The target is a bacterial HNH nuclease domain-containing protein.

Target sequence: MTNVPKGLEVCDPRQRNFPVSWKEAYFRMHFRDDVKGYVCPLCKQVFKGSKGFAQLRGDHIHPFSKGGLTVWENLQLLCVSCNSKKYNKA

Starting minibinder sequence: MRRKRRAFMRELEKDLEILVELMRLGYAEPVRAFMRFIMHHAEEEFEGVEFSEREIEAMIERSIRLLREGREREAKREFREFIRRKIA

Here is the predicted structure of the unmutated complex.
């Protein structure tokens, strides 16, 4: 699915960075009620509220350096630590 | 305080459009998560505001039913009013 949810900013699929609005929506869509926050899929640490969101990075599931596009289906949020580890293994 | 409520409701209007689109795409579980986020956020932003699990489930089930029936304006209005009354 390459279409963004209505109400979100449209972006050039070849740009490097995900729009902040996409990351905000993703954070809310993956809210875990049992822990009252977002769970990083790699380290499983919980991130809550605006402070927690600030610790998360938009990540290309298929890496941008390998041709991954900036499209909704290629977005996930990783914490700063996990994001760094992913790209250090390249 | 009144400015805080108006700002919250203004942001809610944007969220309502996203929720409708998620249901059009068949993403019911993201809709549930997003609605729970909104209610939790309201509890965090406004003192004395609490949603019982029964209220939460009832509102979510009602909203999803309305959205599946194509009653999008009604679904948005009911959730908007539910939130408005809770944070008044």
């Amino acid at each position: 699915m390459t279409n963004v949810p209505k109400g979100l900013e449209v972006c050039d699929p070849r740009q490097r960075n995900f729009p902040v609005s996409w990351k905000e929506a993703y954070f809310r869509m993956h809210f875990r009620d049992d822990v009252k926050g977002y769970v990083c899929p790699l380290c499983k640490q919980v991130f809550k509220g605006s402070k927690g969101f600030a610790q998360l990075r938009g990540d290309h599931i298929h890496p941008f350096s390998k041709g991954g596009l900036t499209v909704w289906e290629n977005l996930q949020l990783l914490c700063v630590s996990c994001n760094s580890k992913k790209y250090n293994k390249a | 305080m009144r400015r805080k409520r108006r700002a919250f409701m203004r942001e809610l209007e944007k969220d309502l459009e996203i929720l409708v689109e998620l249901m059009r795409l068949g993403y019911a579980e993201p809709v549930r998560a997003f609605m729970r986020f909104i209610m939790h956020h309201a509890e965090e932003e406004f003192e004395g505001v609490e949603f019982s699990e029964r209220e939460i489930e009832a509102m979510i089930e009602r909203s999803i039913r309305l959205l599946r029936e194509g009653r999008e304006r009604e679904a948005k209005r009911e959730f908007r009013e539910f939130i408005r009354r809770k944070i008044a």

All structures here are computed, so every effect on binding is a prediction rather than a measurement.

Q: What does L25→Y/F37→Q do to the starting binder, our first reference?

A: It is predicted to weaken binding greatly. In the reference, binder L25 on helix 1 has no lasting contact, while F37 on helix 2 rests against target F27, R28 and F31. The new design cannot be placed reliably on the target. Trading that ring for a polar amide is the likelier cause, though the two substitutions are not separated.

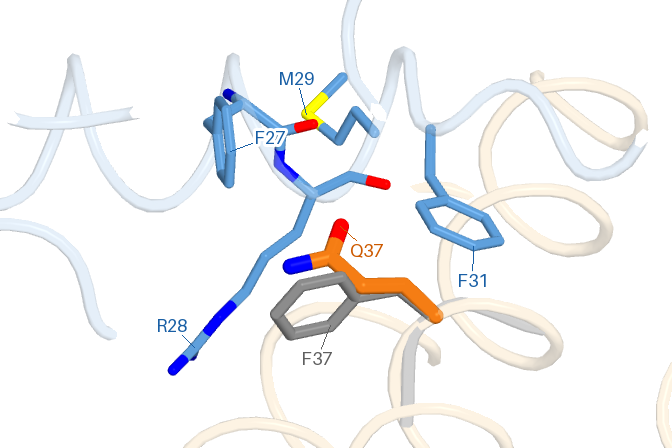
F37→Q is overlaid on the reference pose, with the old side chain gray, the new one orange, and target F27, R28, M29 and F31 blue. Each close-up shows one of several predicted models, with close polar atoms joined by dashes; the discussion ignores those that don't recur across predictions.

Q: How does P30→D/F34→M, both on helix 2, fare?

A: Predicted binding is sharply reduced. Binder P30 and F34 both touch target M29 in the reference, and F34 also meets target R28. With no trustworthy placement for this design, we can only infer that a charge beside methionine, the missing ring, or both are costly.

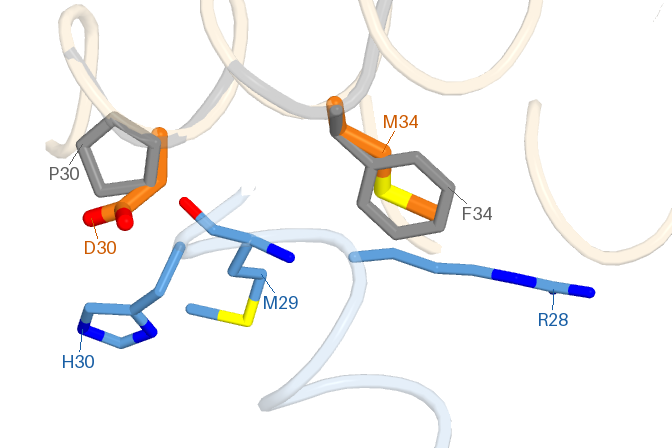
P30→D/F34→M is overlaid on the reference pose beside target R28, M29 and H30.

Q: What about F34→Y alone?

A: This is predicted to strengthen binding, and the design becomes the reference. Tyrosine lies against target R28 and M29 just as phenylalanine does, so the contacts do not explain the gain. Plausibly, a ring with a polar edge suits arginine, which combines a hydrocarbon stem with a charged tip.

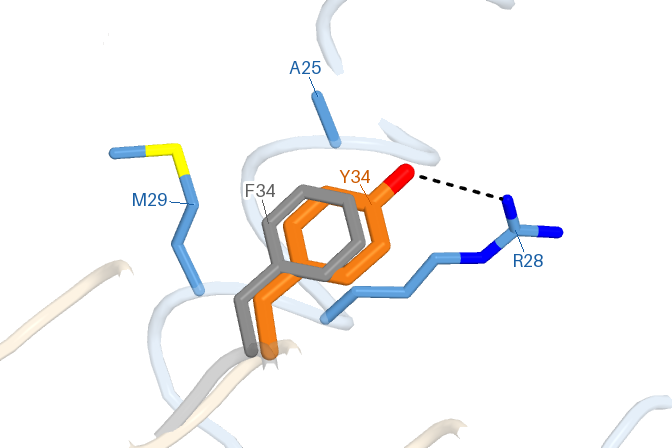
F34→Y is shown with target A25, R28 and M29.

Q: What follows from Y34→K?

A: The design is predicted to bind far more weakly, and it has no dependable bound arrangement. Lysine removes the flat surface that covers target R28 and M29, and would probably bring a positive charge near that arginine. Tyrosine stays.

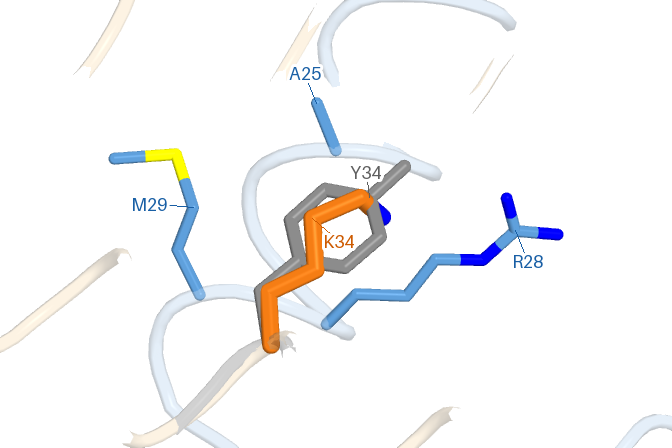
Y34→K is overlaid on the reference pose near target A25, R28 and M29.

Q: One helical turn along, what does F37→A do?

A: It is predicted to diminish binding greatly. Alanine still touches target R28 and F31 but no longer reaches F27, and a new contact between binder Y34 and target A25 does not compensate. A methyl group presumably buries much less of this patch than a ring does.

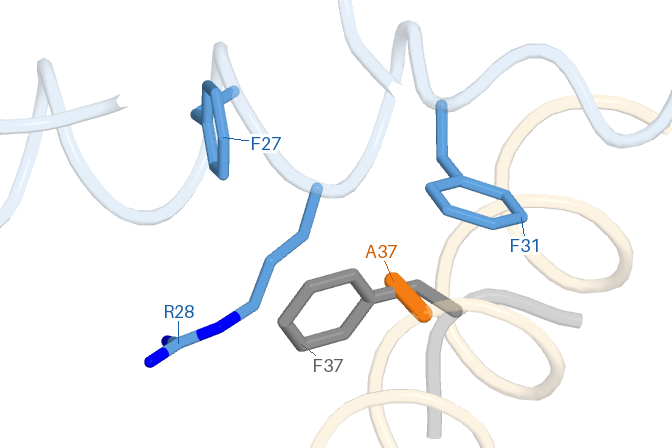
F37→A is shown with target F27, R28 and F31.

Q: On helix 1, what is the effect of E11→Q?

A: Predicted binding is essentially unchanged, so the reference keeps E11. The glutamate has no steady partner, and glutamine only grazes target R28. This position seems too peripheral for its charge to matter much.

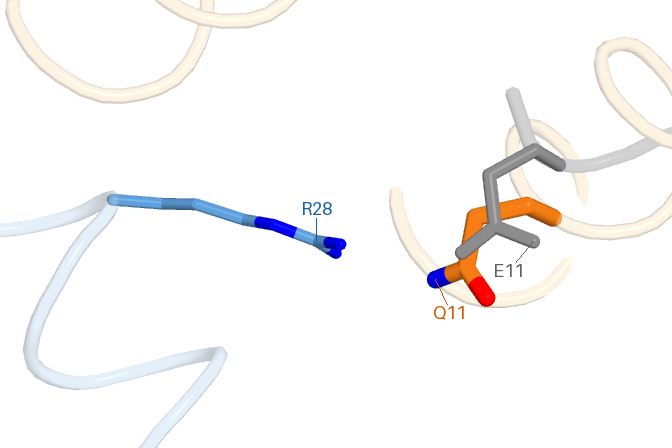
E11→Q is shown near target R28.

Q: Back on helix 2, what does A33→N bring?

A: It is predicted to boost binding and is carried forward. Alanine only brushes the target stretch from R28 to F31. Asparagine settles against target M29 and F31 and hydrogen-bonds to the M29 backbone. Its short amide appears to fill a gap while satisfying an exposed main-chain group.

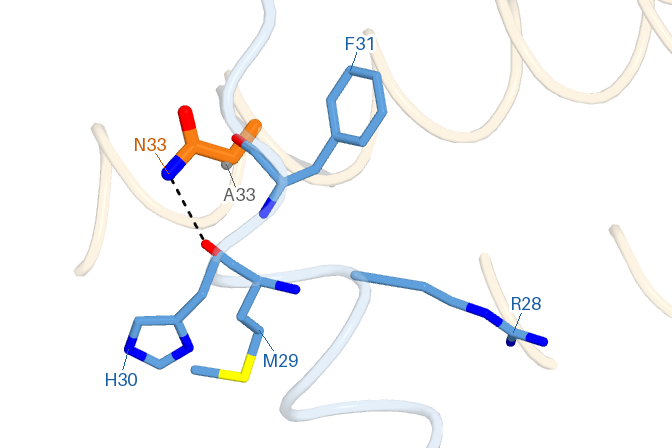
A33→N is shown with target R28, M29, H30 and F31.

Q: How does E21→S/L25→M, on helix 1, compare?

A: The design is predicted to bind more tightly and becomes the reference. Serine keeps the glutamate's contacts with target P5 and K6 and adds a hydrogen bond to the K6 backbone. Methionine reaches target N3 and P5, where leucine has no stable contact. Either substitution may supply the gain, which comes despite binder R24 now lying near the similarly positive target K6.

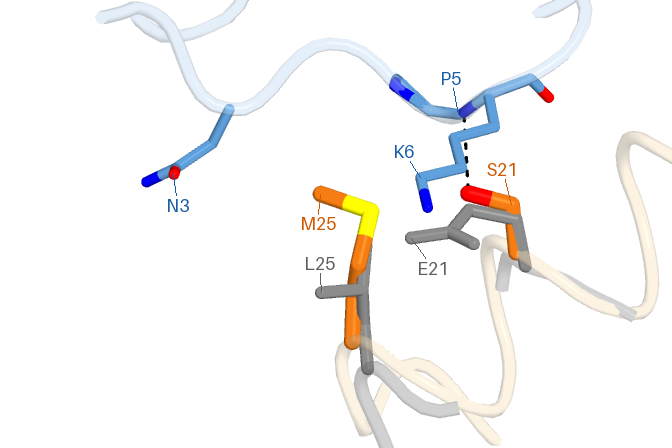
E21→S/L25→M is shown with target N3, P5 and K6.

Q: What happens with Y34→W?

A: Predicted binding stays about level, and Y34 is retained. In this reference, tyrosine both leans on target R28 and hydrogen-bonds to it. Tryptophan gives up that bond but spreads across target A25, R28 and M29, so broader coverage may offset the loss.

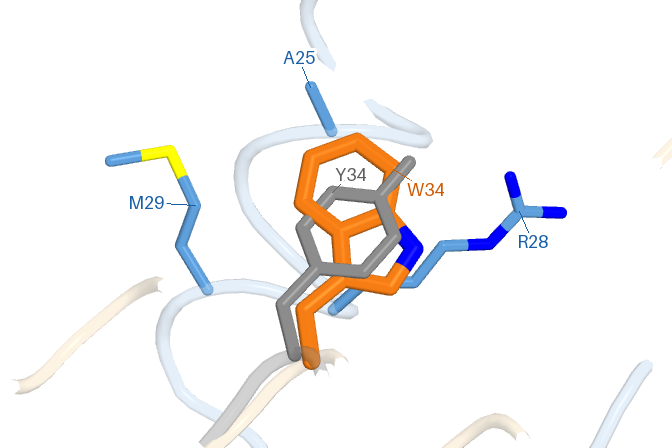
Y34→W is shown with target A25, R28 and M29.

Q: Where does L22→V/F37→S leave us?

A: Predicted binding is greatly reduced. Valine on helix 1 preserves leucine's contacts with target P5 and M29. Serine stays against target R28 and F31 and hydrogen-bonds to R28, but loses F27. That arginine also loses its salt bridge to binder D15 and its hydrogen bond to binder Y34. Removing the ring probably does most of the damage, as F37→A suggests.

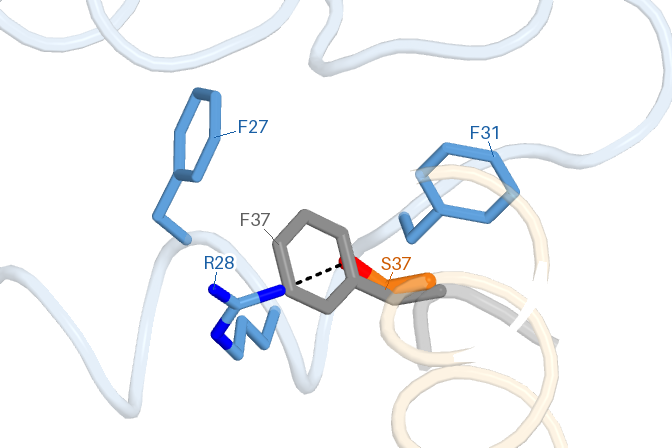
F37→S is shown with target F27, R28 and F31.

Q: What comes of D15→N/I56→K, on helices 1 and 3?

A: The pair is predicted to strengthen binding, and both substitutions enter the reference. Asparagine replaces the salt bridge to target R28 with a hydrogen bond. Where isoleucine has no regular partner, lysine forms a salt bridge with target D33, although it also approaches the positive target K36.

Elsewhere, binder Y27 gains contact with target M29 and binder Y34 with target A25, while binder N33 leaves target F31 and binder R36 loses its salt bridge to target D33. Amid so much rearrangement, neither substitution can take sole credit.

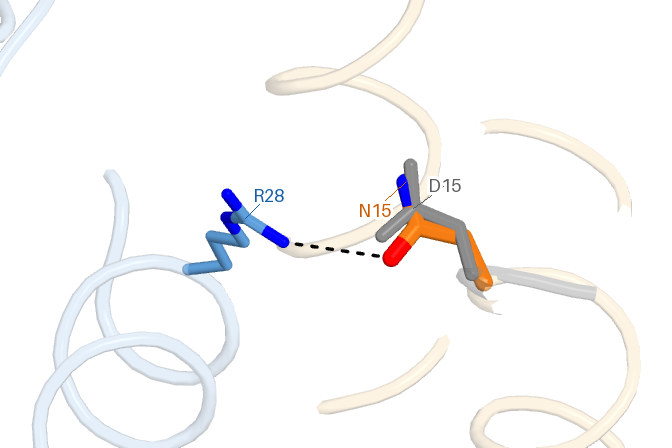
D15→N is shown with target R28.

Q: And E17→V/Y34→V?

A: This design is predicted to bind more weakly. On helix 1, V17 makes fuller contact with target K6 than glutamate does. V34 touches target R28 and M29 but lacks tyrosine's hydrogen bonds to R28 and its contact with target A25. Binder I18 and Y27 also part from target G7 and M29, respectively, though binder E11 gains a salt bridge to R28. Losing the aromatic ring is the likely cost.

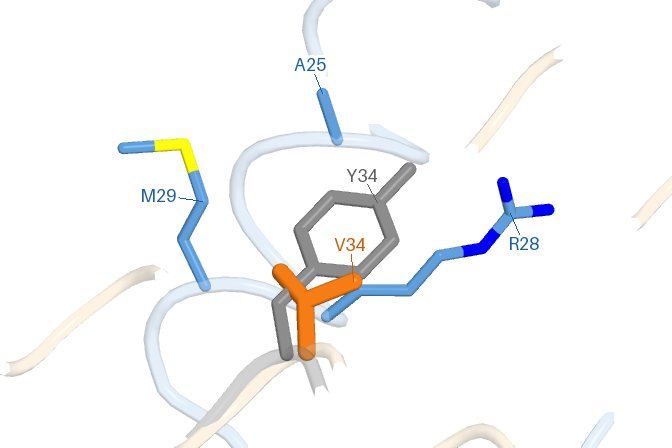
Y34→V is shown with target A25, R28 and M29.

Q: What should we expect from P30→I/K56→R?

A: It is predicted to diminish binding steeply. Arginine, like lysine, pairs with target D33 near K36, and isoleucine, like proline, touches target M29. The differences lie nearby: binder Y27 and N33 both lose M29, including the backbone hydrogen bond, even as binder Y34 gains M29 and binder E11 pairs with target R28. Branched isoleucine may disturb the fit around M29, but R56 could contribute too.

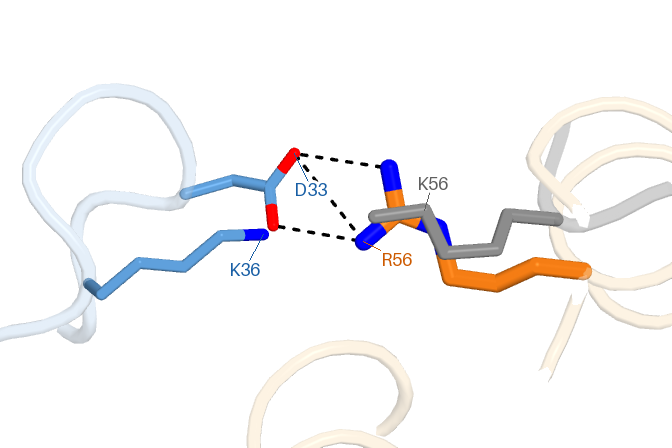
K56→R is shown with target D33 and K36.

Q: How does F37→W/E53→L turn out?

A: Predicted binding is about the same, and the reference stands. Tryptophan holds target R28 and F31 but not F27, while leucine on helix 3 removes a negative charge near target D33. Another aromatic ring may serve adequately at binder position 37, or a loss there may be balanced by reduced repulsion.

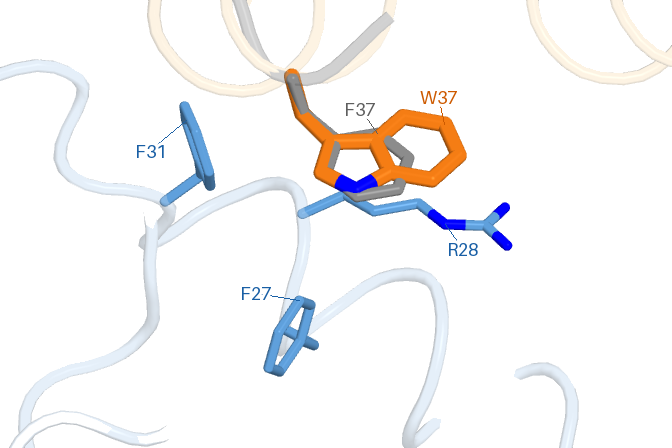
F37→W is shown with target F27, R28 and F31.

Q: What does P30→Q do by itself?

A: It leaves predicted binding roughly unchanged and is not adopted. Glutamine sits against target M29 as proline does, and the surrounding contacts persist. Proline's rigid ring is apparently not essential here.

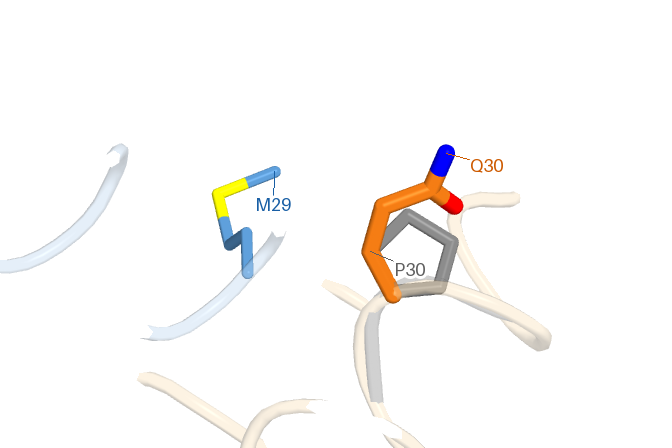
P30→Q is shown with target M29.

Q: What is the result of F37→M?

A: The design is predicted to bind much more weakly. Methionine keeps target R28 and F31 but misses F27; binder N33 regains target F31, and binder Y34 loses target A25. Since tryptophan also misses F27, that contact alone is an unlikely explanation. The site seems to need a flat aromatic face, which a flexible hydrophobic chain cannot supply.

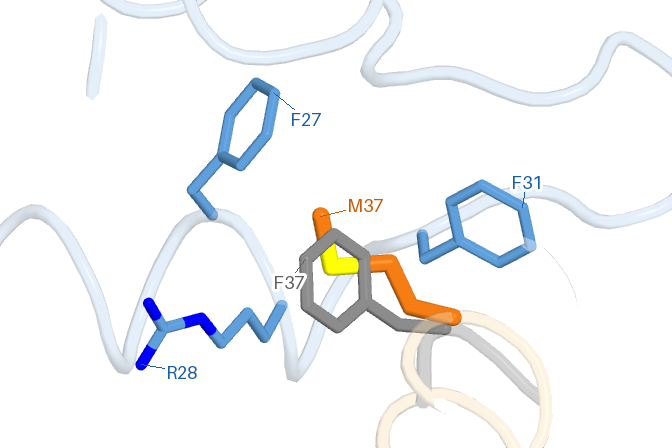
F37→M is shown with target F27, R28 and F31.

Q: How does the binder respond to P30→N/N33→G?

A: Predicted binding is reduced. N30 keeps proline's contact with target M29 and hydrogen-bonds to its backbone, while G33 loses its own bond there and merely skims the surface. Binder Y34 gains M29, but binder Y27 loses it and binder I18 loses target G7. The relocated bond may not make up for poorer packing and glycine's tendency to loosen helices.

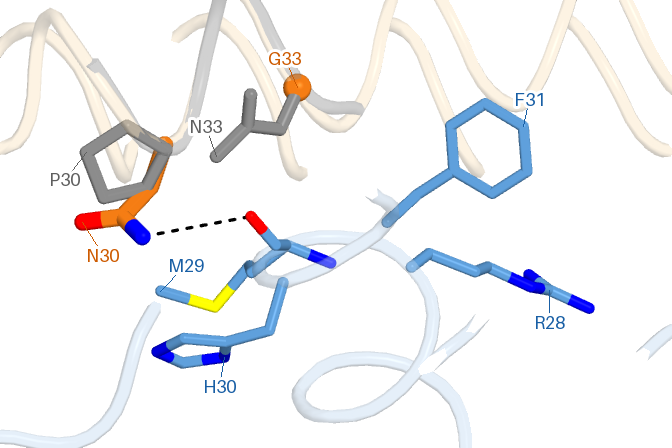
P30→N/N33→G is shown with target R28, M29, H30 and F31.

Q: What about P30→L?

A: It is predicted to weaken binding. Leucine touches target H30 as well as M29, binder Y34 gains M29, and binder E11 and R36 form salt bridges with target R28 and D33, respectively. However, binder Y27 loses M29, and Y34 loses target A25 and its backbone hydrogen bond with R28. Given that glutamine is tolerated, branched hydrophobic bulk may be shifting these neighbours.

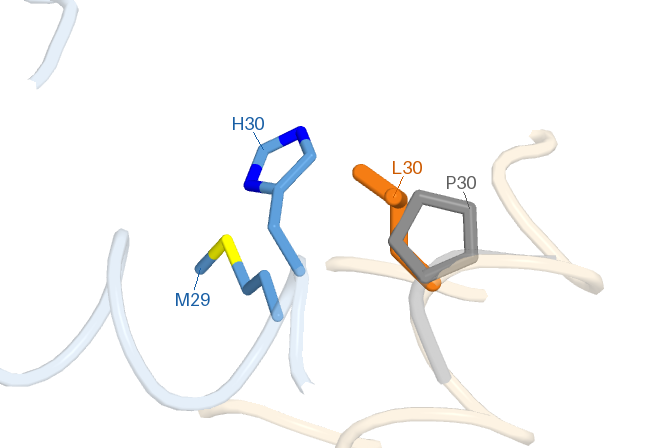
P30→L is shown with target M29 and H30.

The best design overall carries D15→N/E21→S/L25→M/A33→N/F34→Y/I56→K. Its interface is modelled with confidence, and it is predicted to bind far more tightly than the start.

Final sequence: MRRKRRAFMRELEKNLEILVSLMRMGYAEPVRNYMRFIMHHAEEEFEGVEFSEREKEAMIERSIRLLREGREREAKREFREFIRRKIA

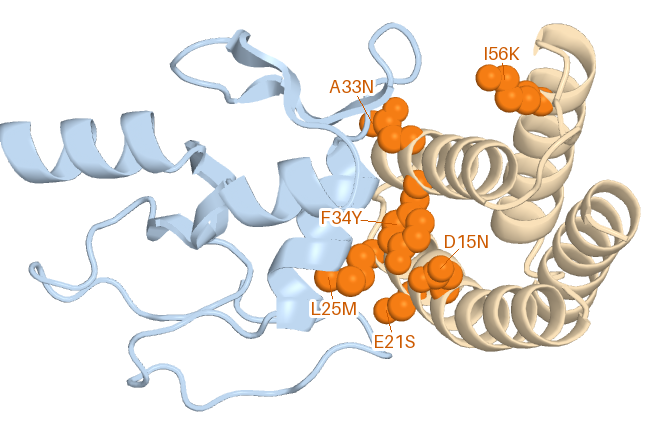
The whole final complex shows the target in pale blue and the binder in pale orange, with side chains that differ from the start as orange spheres.

What, then, does this target want? The predictions favor two aromatic residues on binder helix 2, set against target F27, R28, M29 and F31: phenylalanine at 37, and tyrosine or tryptophan at 34. Beside them, they favor asparagine at 33, bonded to the target M29 backbone, and proline or glutamine at 30.

Around this core, binder I18 and L22 supply hydrophobic contact. Binder S21 and M25 are favored together along target N3, P5 and K6, as are binder N15 and K56, facing target R28 and D33. Each is supported only as a pair.

The predictions argue against non-aromatic residues at binder positions 34 and 37, branched hydrophobic residues at 30, and probably glycine at 33. Extra salt bridges are not expected to rescue binding when the fit around target R28 and M29 is disturbed.